# Side-chain replacements in a nanobody against a plant phosphatidylethanolamine-binding protein

A surface rich in carboxylates and exposed peptide groups is well solvated, so a binder must compensate for the water it displaces. The site studied here, on a flowering-plant phosphatidylethanolamine-binding protein, posed this problem across several acidic loops and adjoining strands.

Target sequence: MASDEFRLVSPAINHEGRLPRKYTDEGQGAKKNLSPPLEWYNVPEGTKTLALVVQDIDAPDPNGPIVPWTVWVVVNIPPTLKGLPEGFSGKEEEMEGDYAGIKEGVTDLKVPGWRGPKLPSHGHRFEFKLYALDDEVHLGNKVTKDKLLEAIEGHVLGEAVLVAIF

Starting nanobody sequence: EVQLVESGGGVVQPGGSLRLSCAASGFTSIPYGMYWYRQAAGIERELIASIRYDGKTRYVDSVKGRFTISRDNSENTMYLQMNSLRAEDTGLYYCAALVRVDSRGSTRQYWGQGTLVTVSS

Predicted starting complex, target first:
């Protein structure tokens, strides 16, 4: 028997479509640190938490990528949630109800939370990867992507991917 | 078509051993991970052991040291060796597989039908 595909989408971003300017730090209409809205479906059975890692997988330049740059880390998302609203990033201490346990980790920009891209080149693929986990992430404040990936090794029940182009 | 078929369940006395098998067919690539779940009557299924494509294993505390998960990629079969069985290990045992299903890396979970293990005097 097979379950339906674990899917990650955005009402504002088509897969492999353009990252809208409002979620960037470039040009008129950019909001700098406004995180995009996300929705997901078909969370695998047995999931206790979800975790999100967003990376520029073409850093520093799509013509010569070297190592992905992490731009957003979100952990301990309850599996009962169906997404994150636009602008969720930066609201961690103000969140209540089903959002109250969610933590944002430290990115390769050395700060927690979504920071809108401003890059000298275009065509960068921003990969949003959502992990379904059989356990909570018990890392302290300032969780990094590397610490998260190490901690979830063996706990992954599913992955779902959305790609946005800068 | 992807199929997972468990076998090896049965009745055993406390302290005994059983070896479960999960035969997998229809995969076009090696699953990212394979998993054993168990379900006691009236309770949701619980994950008890996992093995990744690279051989790394993980166990819940209640079975650690007693159960061993292993995988034979040449026969596309996963095993669960269960030693020192206890009455509380009684339940329906399922195997599951996590498979990448598209080029972007999204996944799907596949399930077997389960095999019954009964630990009683």
């Amino acid at each position: 028997m097979a379950s339906d595909e674990f899917r990650l989408v955005s009402p504002a971003i088509n897969h492999e479509g353009r990252l809208p300017r409002k979620y960037t730090d470039e040009g008129q209409g950019a909001k700098k640190n406004l995180s995009p809205p996300l929705e997901w479906y078909n969370v695998p059975e047995g999931t206790k938490t979800l975790a999100l890692v967003v990376q520029d997988i073409d850093a520093p330049d799509p013509n010569g990528p070297i190592v992905p740059w992490t731009v957003w880390v979100v952990v301990n998302i309850p599996p009962t949630l169906k997404g994150l609203p636009e602008g969720f990033s930066g609201k961690e201490e103000e969140m209540e109800g089903d959002y109250a346990g969610i933590k944002e980790g430290v990115t390769d920009l050395k700060v927690p939370g979504w920071r809108g891209p401003k890059l000298p080149s275009h065509g960068h693929r921003f990969e949003f990867k959502l992990y379904a986990l059989d356990d909570e992430v018990h890392l302290g404040n300032k969780v990094t992507k590397d610490k998260l990936l190490e901690a979830i090794e063996g706990h992954v029940l599913g992955e779902a991917v959305l790609v946005a182009i800068f | 078509e992807v199929q997972l078929v468990e076998s090896g369940g049965g009745v055993v006395q406390p302290g005994g051993s059983l070896r479960l098998s999960c035969a997998a067919s229809g995969f076009t690539s090696i699953p990212y991970g394979m998993y054993w779940y168990r379900q006691a009557a009236g309770i949701e299924r619980e994950l008890i052991a996992s093995i990744r494509y690279d051989g790394k294993t993980r166990y819940v505390d209640s079975v650690k040291g007693r159960f061993t998960i292993s995988r034979d990629n040449s026969e596309n079969t996963m095993y669960l060796q269960m030693n020192s069985l206890r009455a509380e290990d009684t339940g329906l045992y399922y195997c599951a597989a996590l498979v990448r299903v598209d080029s972007r890396g999204s996944t799907r979970q596949y399930w077997g039908q389960g095999t019954l293990v009964t630990v009683s005097s």

All structures and binding outcomes were computed, and none was measured. Residues are numbered sequentially along each chain, without an antibody numbering scheme.

In the starting model, the nanobody's third complementarity-determining region (CDR3) lay along the target's N-terminus and its strand from Leu157 to Val161. CDR1 met target Val156, while CDR2 faced target Asp134, Asp135 and Glu153. Each candidate was built on the running best and compared with it.

## The patch around target Val156 and Leu157

Predicted engagement of the target intensified with L98V. In CDR3, Leu98 had rested against target Leu157 and Gly158, whereas valine touched only Leu157. The shorter side chain may have fitted more comfortably, although the contacts alone did not explain the gain. This candidate became the running best.

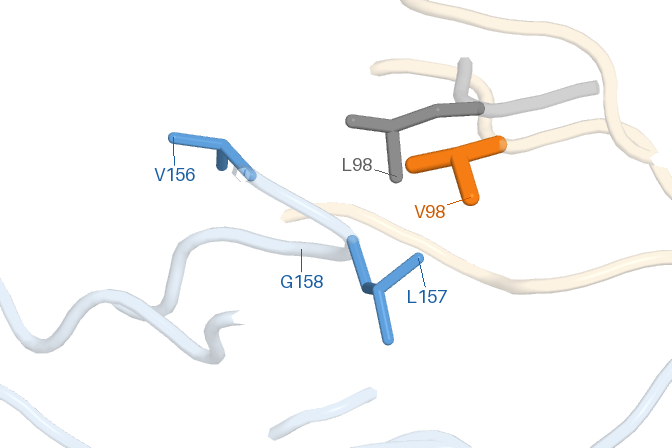
L98V beside target Val156, Leu157 and Gly158, with the old side chain in gray, the new one in orange and target residues in blue. Each close-up shows one of several predicted models, with close polar atoms joined by dashes; some don't hold up in repeat predictions, and the text doesn't count them.

Checked in silico, Y32V made little difference. The CDR1 tyrosine had lain against target Val156, but valine found no lasting partner, and binder Lys56 lost its packing against target Glu153. Those contacts appeared dispensable, and the running best kept Tyr32.

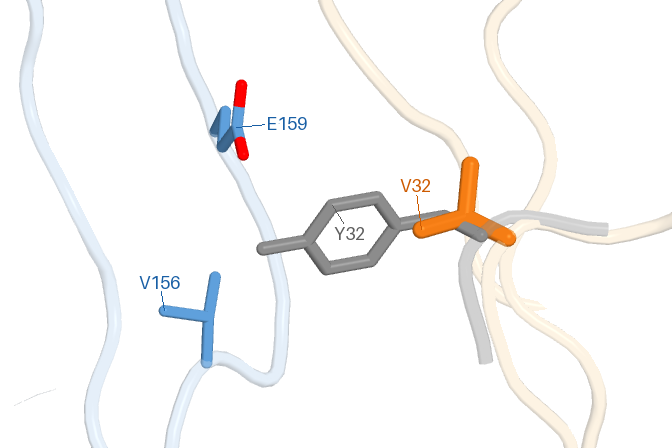
Y32V with target Val156 and Glu159.

## CDR3 along the target's N-terminus and strands

With Q109F, the predicted interaction was severely undermined. Binder Gln109 had hydrogen-bonded through its backbone to target Ser3, while its side chain lay against target Pro44 and bonded to the backbone of Glu45. The candidate could not be placed reliably on the target and was set aside. A rigid, nonpolar ring may have been ill suited to these polar surroundings.

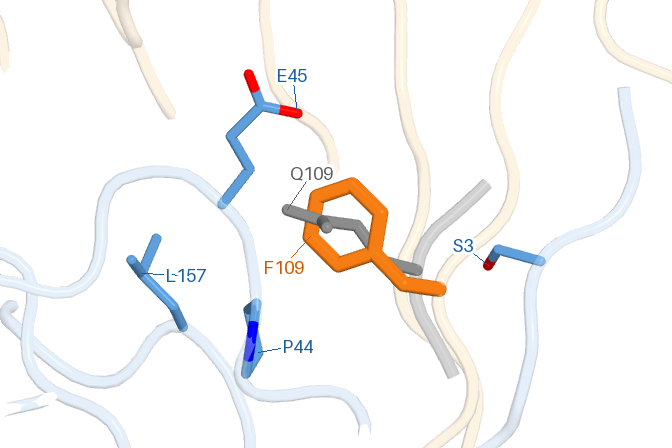
Q109F with target Ser3, Pro44, Glu45 and Leu157.

Modelled engagement strengthened with S106N. Binder Ser106 had hydrogen-bonded to the backbone of target Val161. Asparagine preserved that bond and added both packing and a hydrogen bond with target Glu5, suggesting that the longer amide could bridge the two segments. Elsewhere, binder Arg52 gained packing against target Glu153, and binder Gln109 lost a bond to target Ser3. The replacement was carried forward alongside L98V.

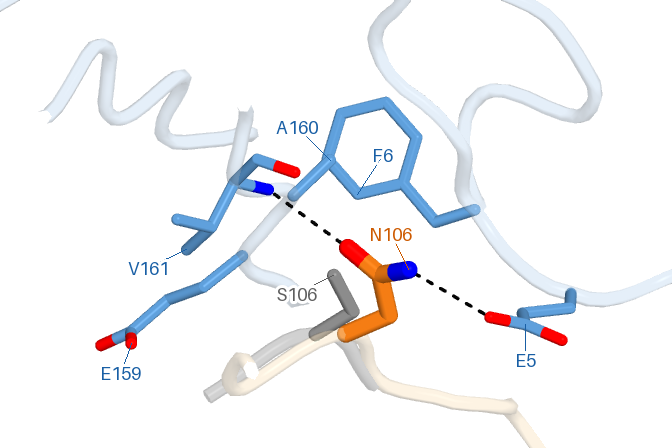
S106N among target Glu5, Phe6, Ala160 and Val161.

Assessed computationally, R104K looked like an even trade. Binder Arg104 had hydrogen-bonded to target His15 and the backbone of Val161, and lysine kept only the packing against His15. Binder Arg58 gained a salt bridge to target Asp134, and binder Gln109 recovered its bond to target Ser3, perhaps offsetting the losses. The running best was unchanged.

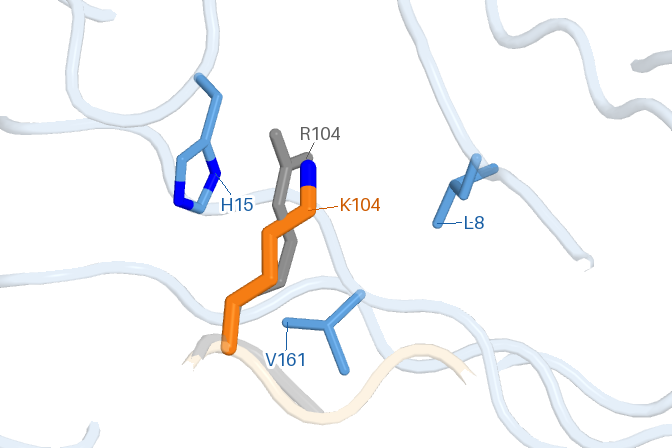
R104K near target Leu8, His15 and Val161.

Owing to T107K, the computed interaction was greatly weakened. Binder Thr107 had paired backbone to backbone with target Phe6 and Glu159, its side chain nestling against Glu159 and bonding to that residue's main chain. No dependable binding geometry emerged with lysine, which was rejected. Despite the nearby acid, a long cation probably could not substitute for a compact, hydroxyl-bearing residue suited to strand pairing.

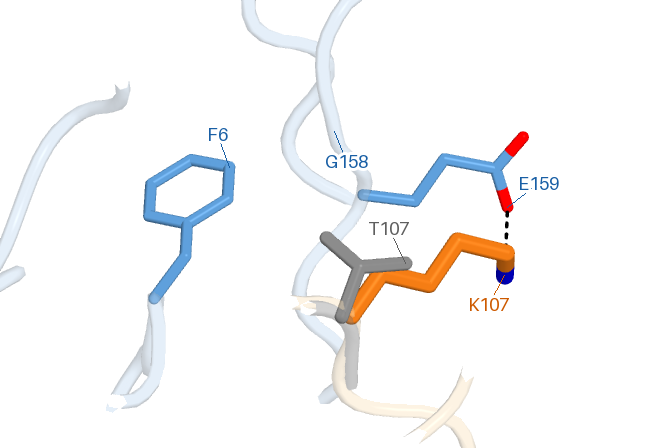
T107K with target Phe6, Gly158 and Glu159.

Predicted engagement by the R104N candidate persisted essentially unchanged. Like arginine, asparagine hydrogen-bonded to target His15, but it rested against target Val161 instead of bonding to its backbone. Binder Arg58 again gained the bridge to target Asp134, while binder Asn106 lost its bond to target Glu5. Position 104 thus seemed tolerant of different polar residues, charged or not. Arg104 was retained.

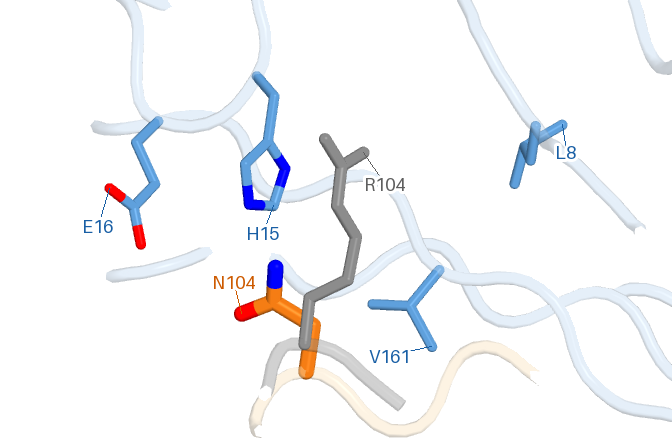
R104N near target Leu8, His15, Glu16 and Val161.

In silico, G105W looked like a major downgrade. Binder Gly105 had only grazed target Glu159 and Val161, and the tryptophan candidate yielded no trustworthy complex. The loop may have needed glycine's small size or backbone freedom, so the running best stood.

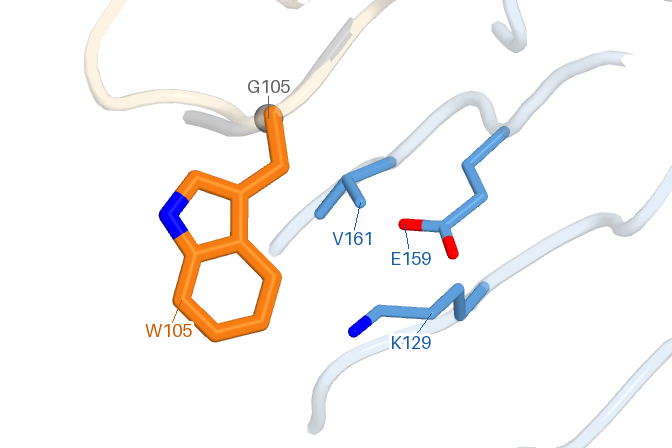
G105W with target Lys129, Glu159 and Val161.

Under R104P/R108H, the modelled interaction was sharply undermined. Proline lay against target His15 and Val161 but lacked the hydrogen bonds of binder Arg104. Histidine settled against target Asp4 and Glu5, which binder Arg108 had merely brushed, and binder Asn106 gained contact with target Ala160. Proline's rigidity or the loss of positive charge could have outweighed this added packing, but the two replacements could not be separated. Neither was kept.

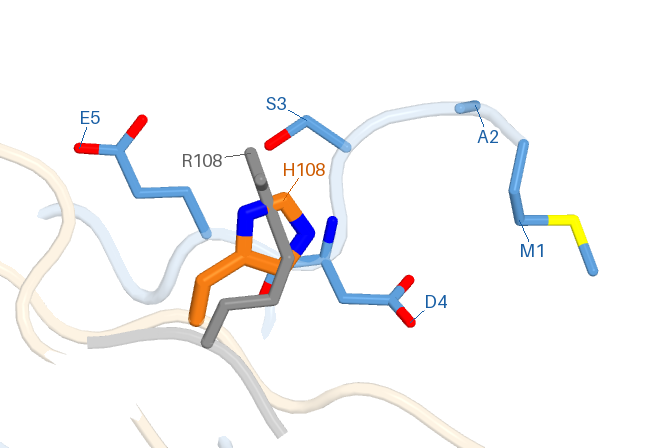
R108H beside target Met1 through Glu5.

Computed engagement waned steeply with R108Y alone. Binder Arg108 had made only glancing contact with target Ala2, Asp4 and Glu5, yet the tyrosine candidate could not be positioned with confidence and was discarded. Direct contacts did not explain so large a loss, although a flexible cation plausibly suited this acidic stretch better than a ring.

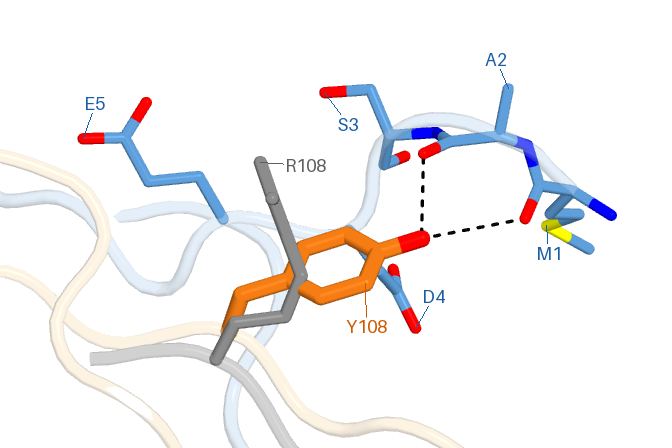
R108Y beside target Met1 through Glu5.

## The base of CDR3 and the surrounding loops

Checked by computation, V98N/D102E looked like an upgrade. Binder Asn98 exchanged valine's packing against target Leu157 for a hydrogen bond to its backbone. Binder Asp102 had sat close to the like-charged target Glu5, whereas Glu102 had no persistent target contact. Either the new bond or reduced repulsion could have helped, but neither replacement was tested alone.

The surrounding interface also shifted. Binder Arg58, Arg104 and Asn106 gained contacts with target Asp134, Leu8 and Ala160, respectively, while binder Tyr35, Leu47 and Arg104 lost interactions with target Val156, Asp134 and His15. Both replacements joined S106N in the running best.

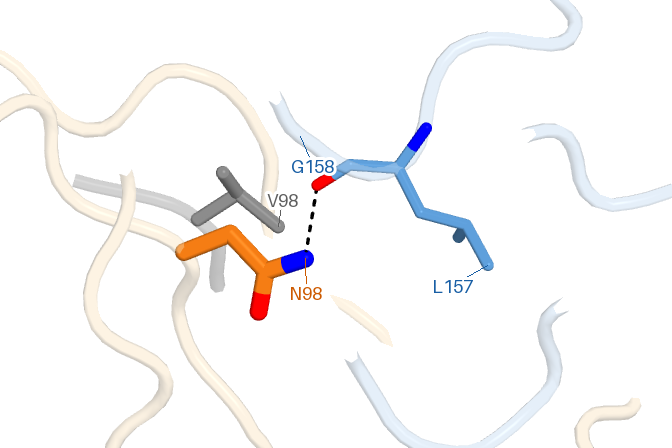
V98N with target Leu157 and Gly158.

After Q109S, the predicted interaction was largely undisturbed. Serine maintained the backbone bonds to target Ser3 but gave up glutamine's contacts with target Pro44 and Glu45, implying that these were not essential. The running best kept Gln109.

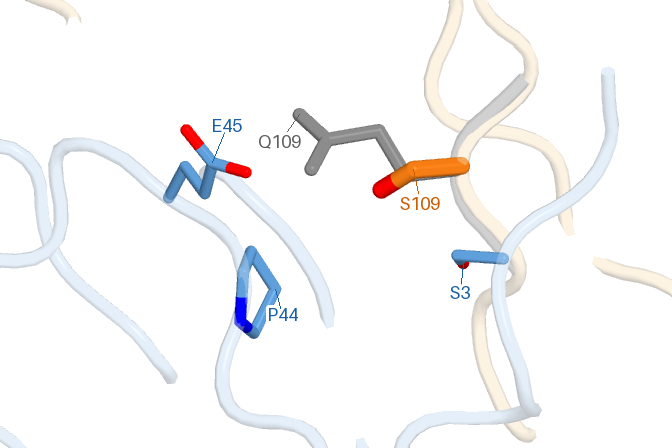
Q109S with target Ser3, Pro44 and Glu45.

Modelled engagement fell greatly with Q109L. Leucine, like serine, retained the bonds to target Ser3 and lost the contacts with Pro44 and Glu45. Binder Thr107 and Arg108 even gained contacts with target Glu159 and Ser3, respectively. The contacts therefore did not account for the decline, which may have reflected nonpolar bulk beside polar groups. The candidate was dropped.

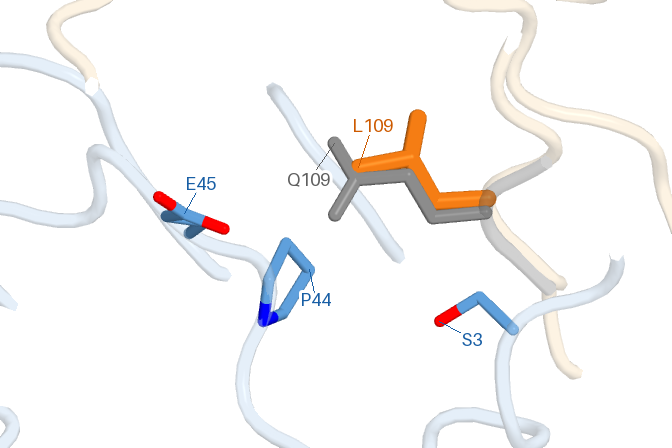
Q109L with target Ser3, Pro44 and Glu45.

Evaluated in silico, R52G/G105Y appeared to be a downgrade. Glycine removed the salt bridge from binder Arg52, in CDR2, to target Glu153, along with packing against target Gly154. Binder Tyr105, like the glycine before it, only skimmed target Glu159 and Val161. The lost charge pair was a plausible cause, but so was the ring, given the result with tryptophan. Neither replacement was adopted.

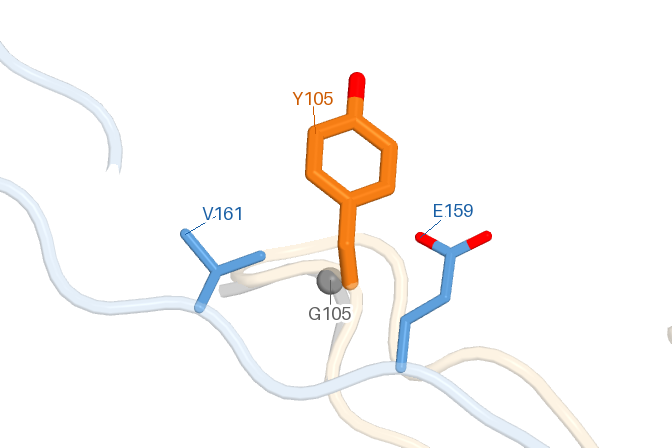
G105Y with target Glu159 and Val161.

Because of Q109R, the computed interaction was heavily undermined. Arginine lost glutamine's hydrogen bonds and made only marginal contact with target Ser3, Asp4, Glu45 and Leu157. Binder Tyr37, Asn106 and Tyr110 also lost packing, although binder Tyr35, Leu47 and Lys56 gained contacts. The long, charged side chain may have displaced this end of CDR3, and it was not retained.

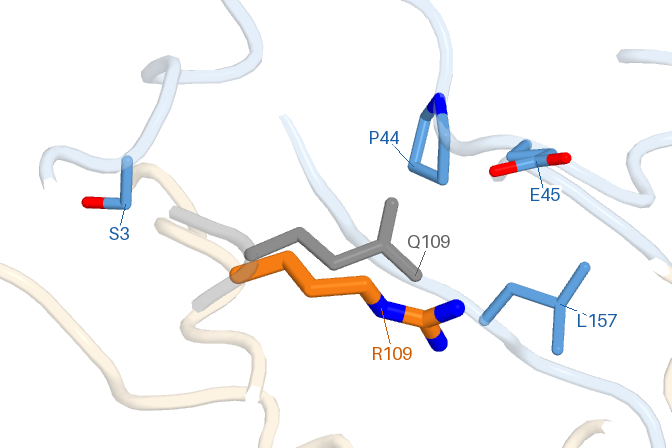
Q109R with target Ser3, Pro44, Glu45 and Leu157.

## The interface as a whole

The best design overall carried L98N/D102E/S106N relative to the start. Its predicted binding was far better than that of the starting nanobody, with moderate confidence in the modelled interface.

Best design sequence: EVQLVESGGGVVQPGGSLRLSCAASGFTSIPYGMYWYRQAAGIERELIASIRYDGKTRYVDSVKGRFTISRDNSENTMYLQMNSLRAEDTGLYYCAANVRVESRGNTRQYWGQGTLVTVSS

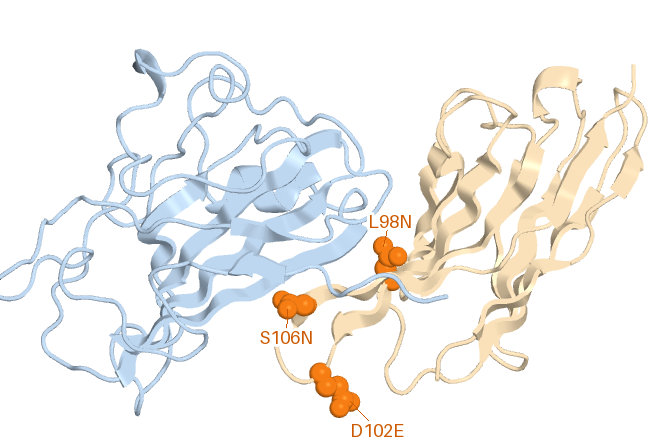
The whole complex, with the target in pale blue, the binder in pale orange and the side chains of L98N/D102E/S106N as orange spheres.

The predictions favored a CDR3 that paired its backbone with the target at binder positions 107 and 109, with threonine at 107 and a neutral polar residue, glutamine or serine, at 109. They preferred asparagine at binder position 106, spanning target Glu5 and Val161. At binder position 98, valine surpassed leucine, and asparagine did better still when accompanied by Glu102. The best design also kept Gly105, Arg108 and the basic CDR2 residues Arg52, Lys56 and Arg58 opposite the target's acids, although those CDR2 residues were never varied in isolation.

There was latitude at binder position 32, which accepted valine, and at 104, which accepted lysine or asparagine. The predictions disfavored phenylalanine, leucine or arginine at 109, lysine at 107, tryptophan at 105 and tyrosine at 108, as well as the pairs R104P/R108H and R52G/G105Y. Despite the site's acidity, they favored neutral hydrogen-bonding side chains over added positive charge where CDR3 paired with the target's backbone.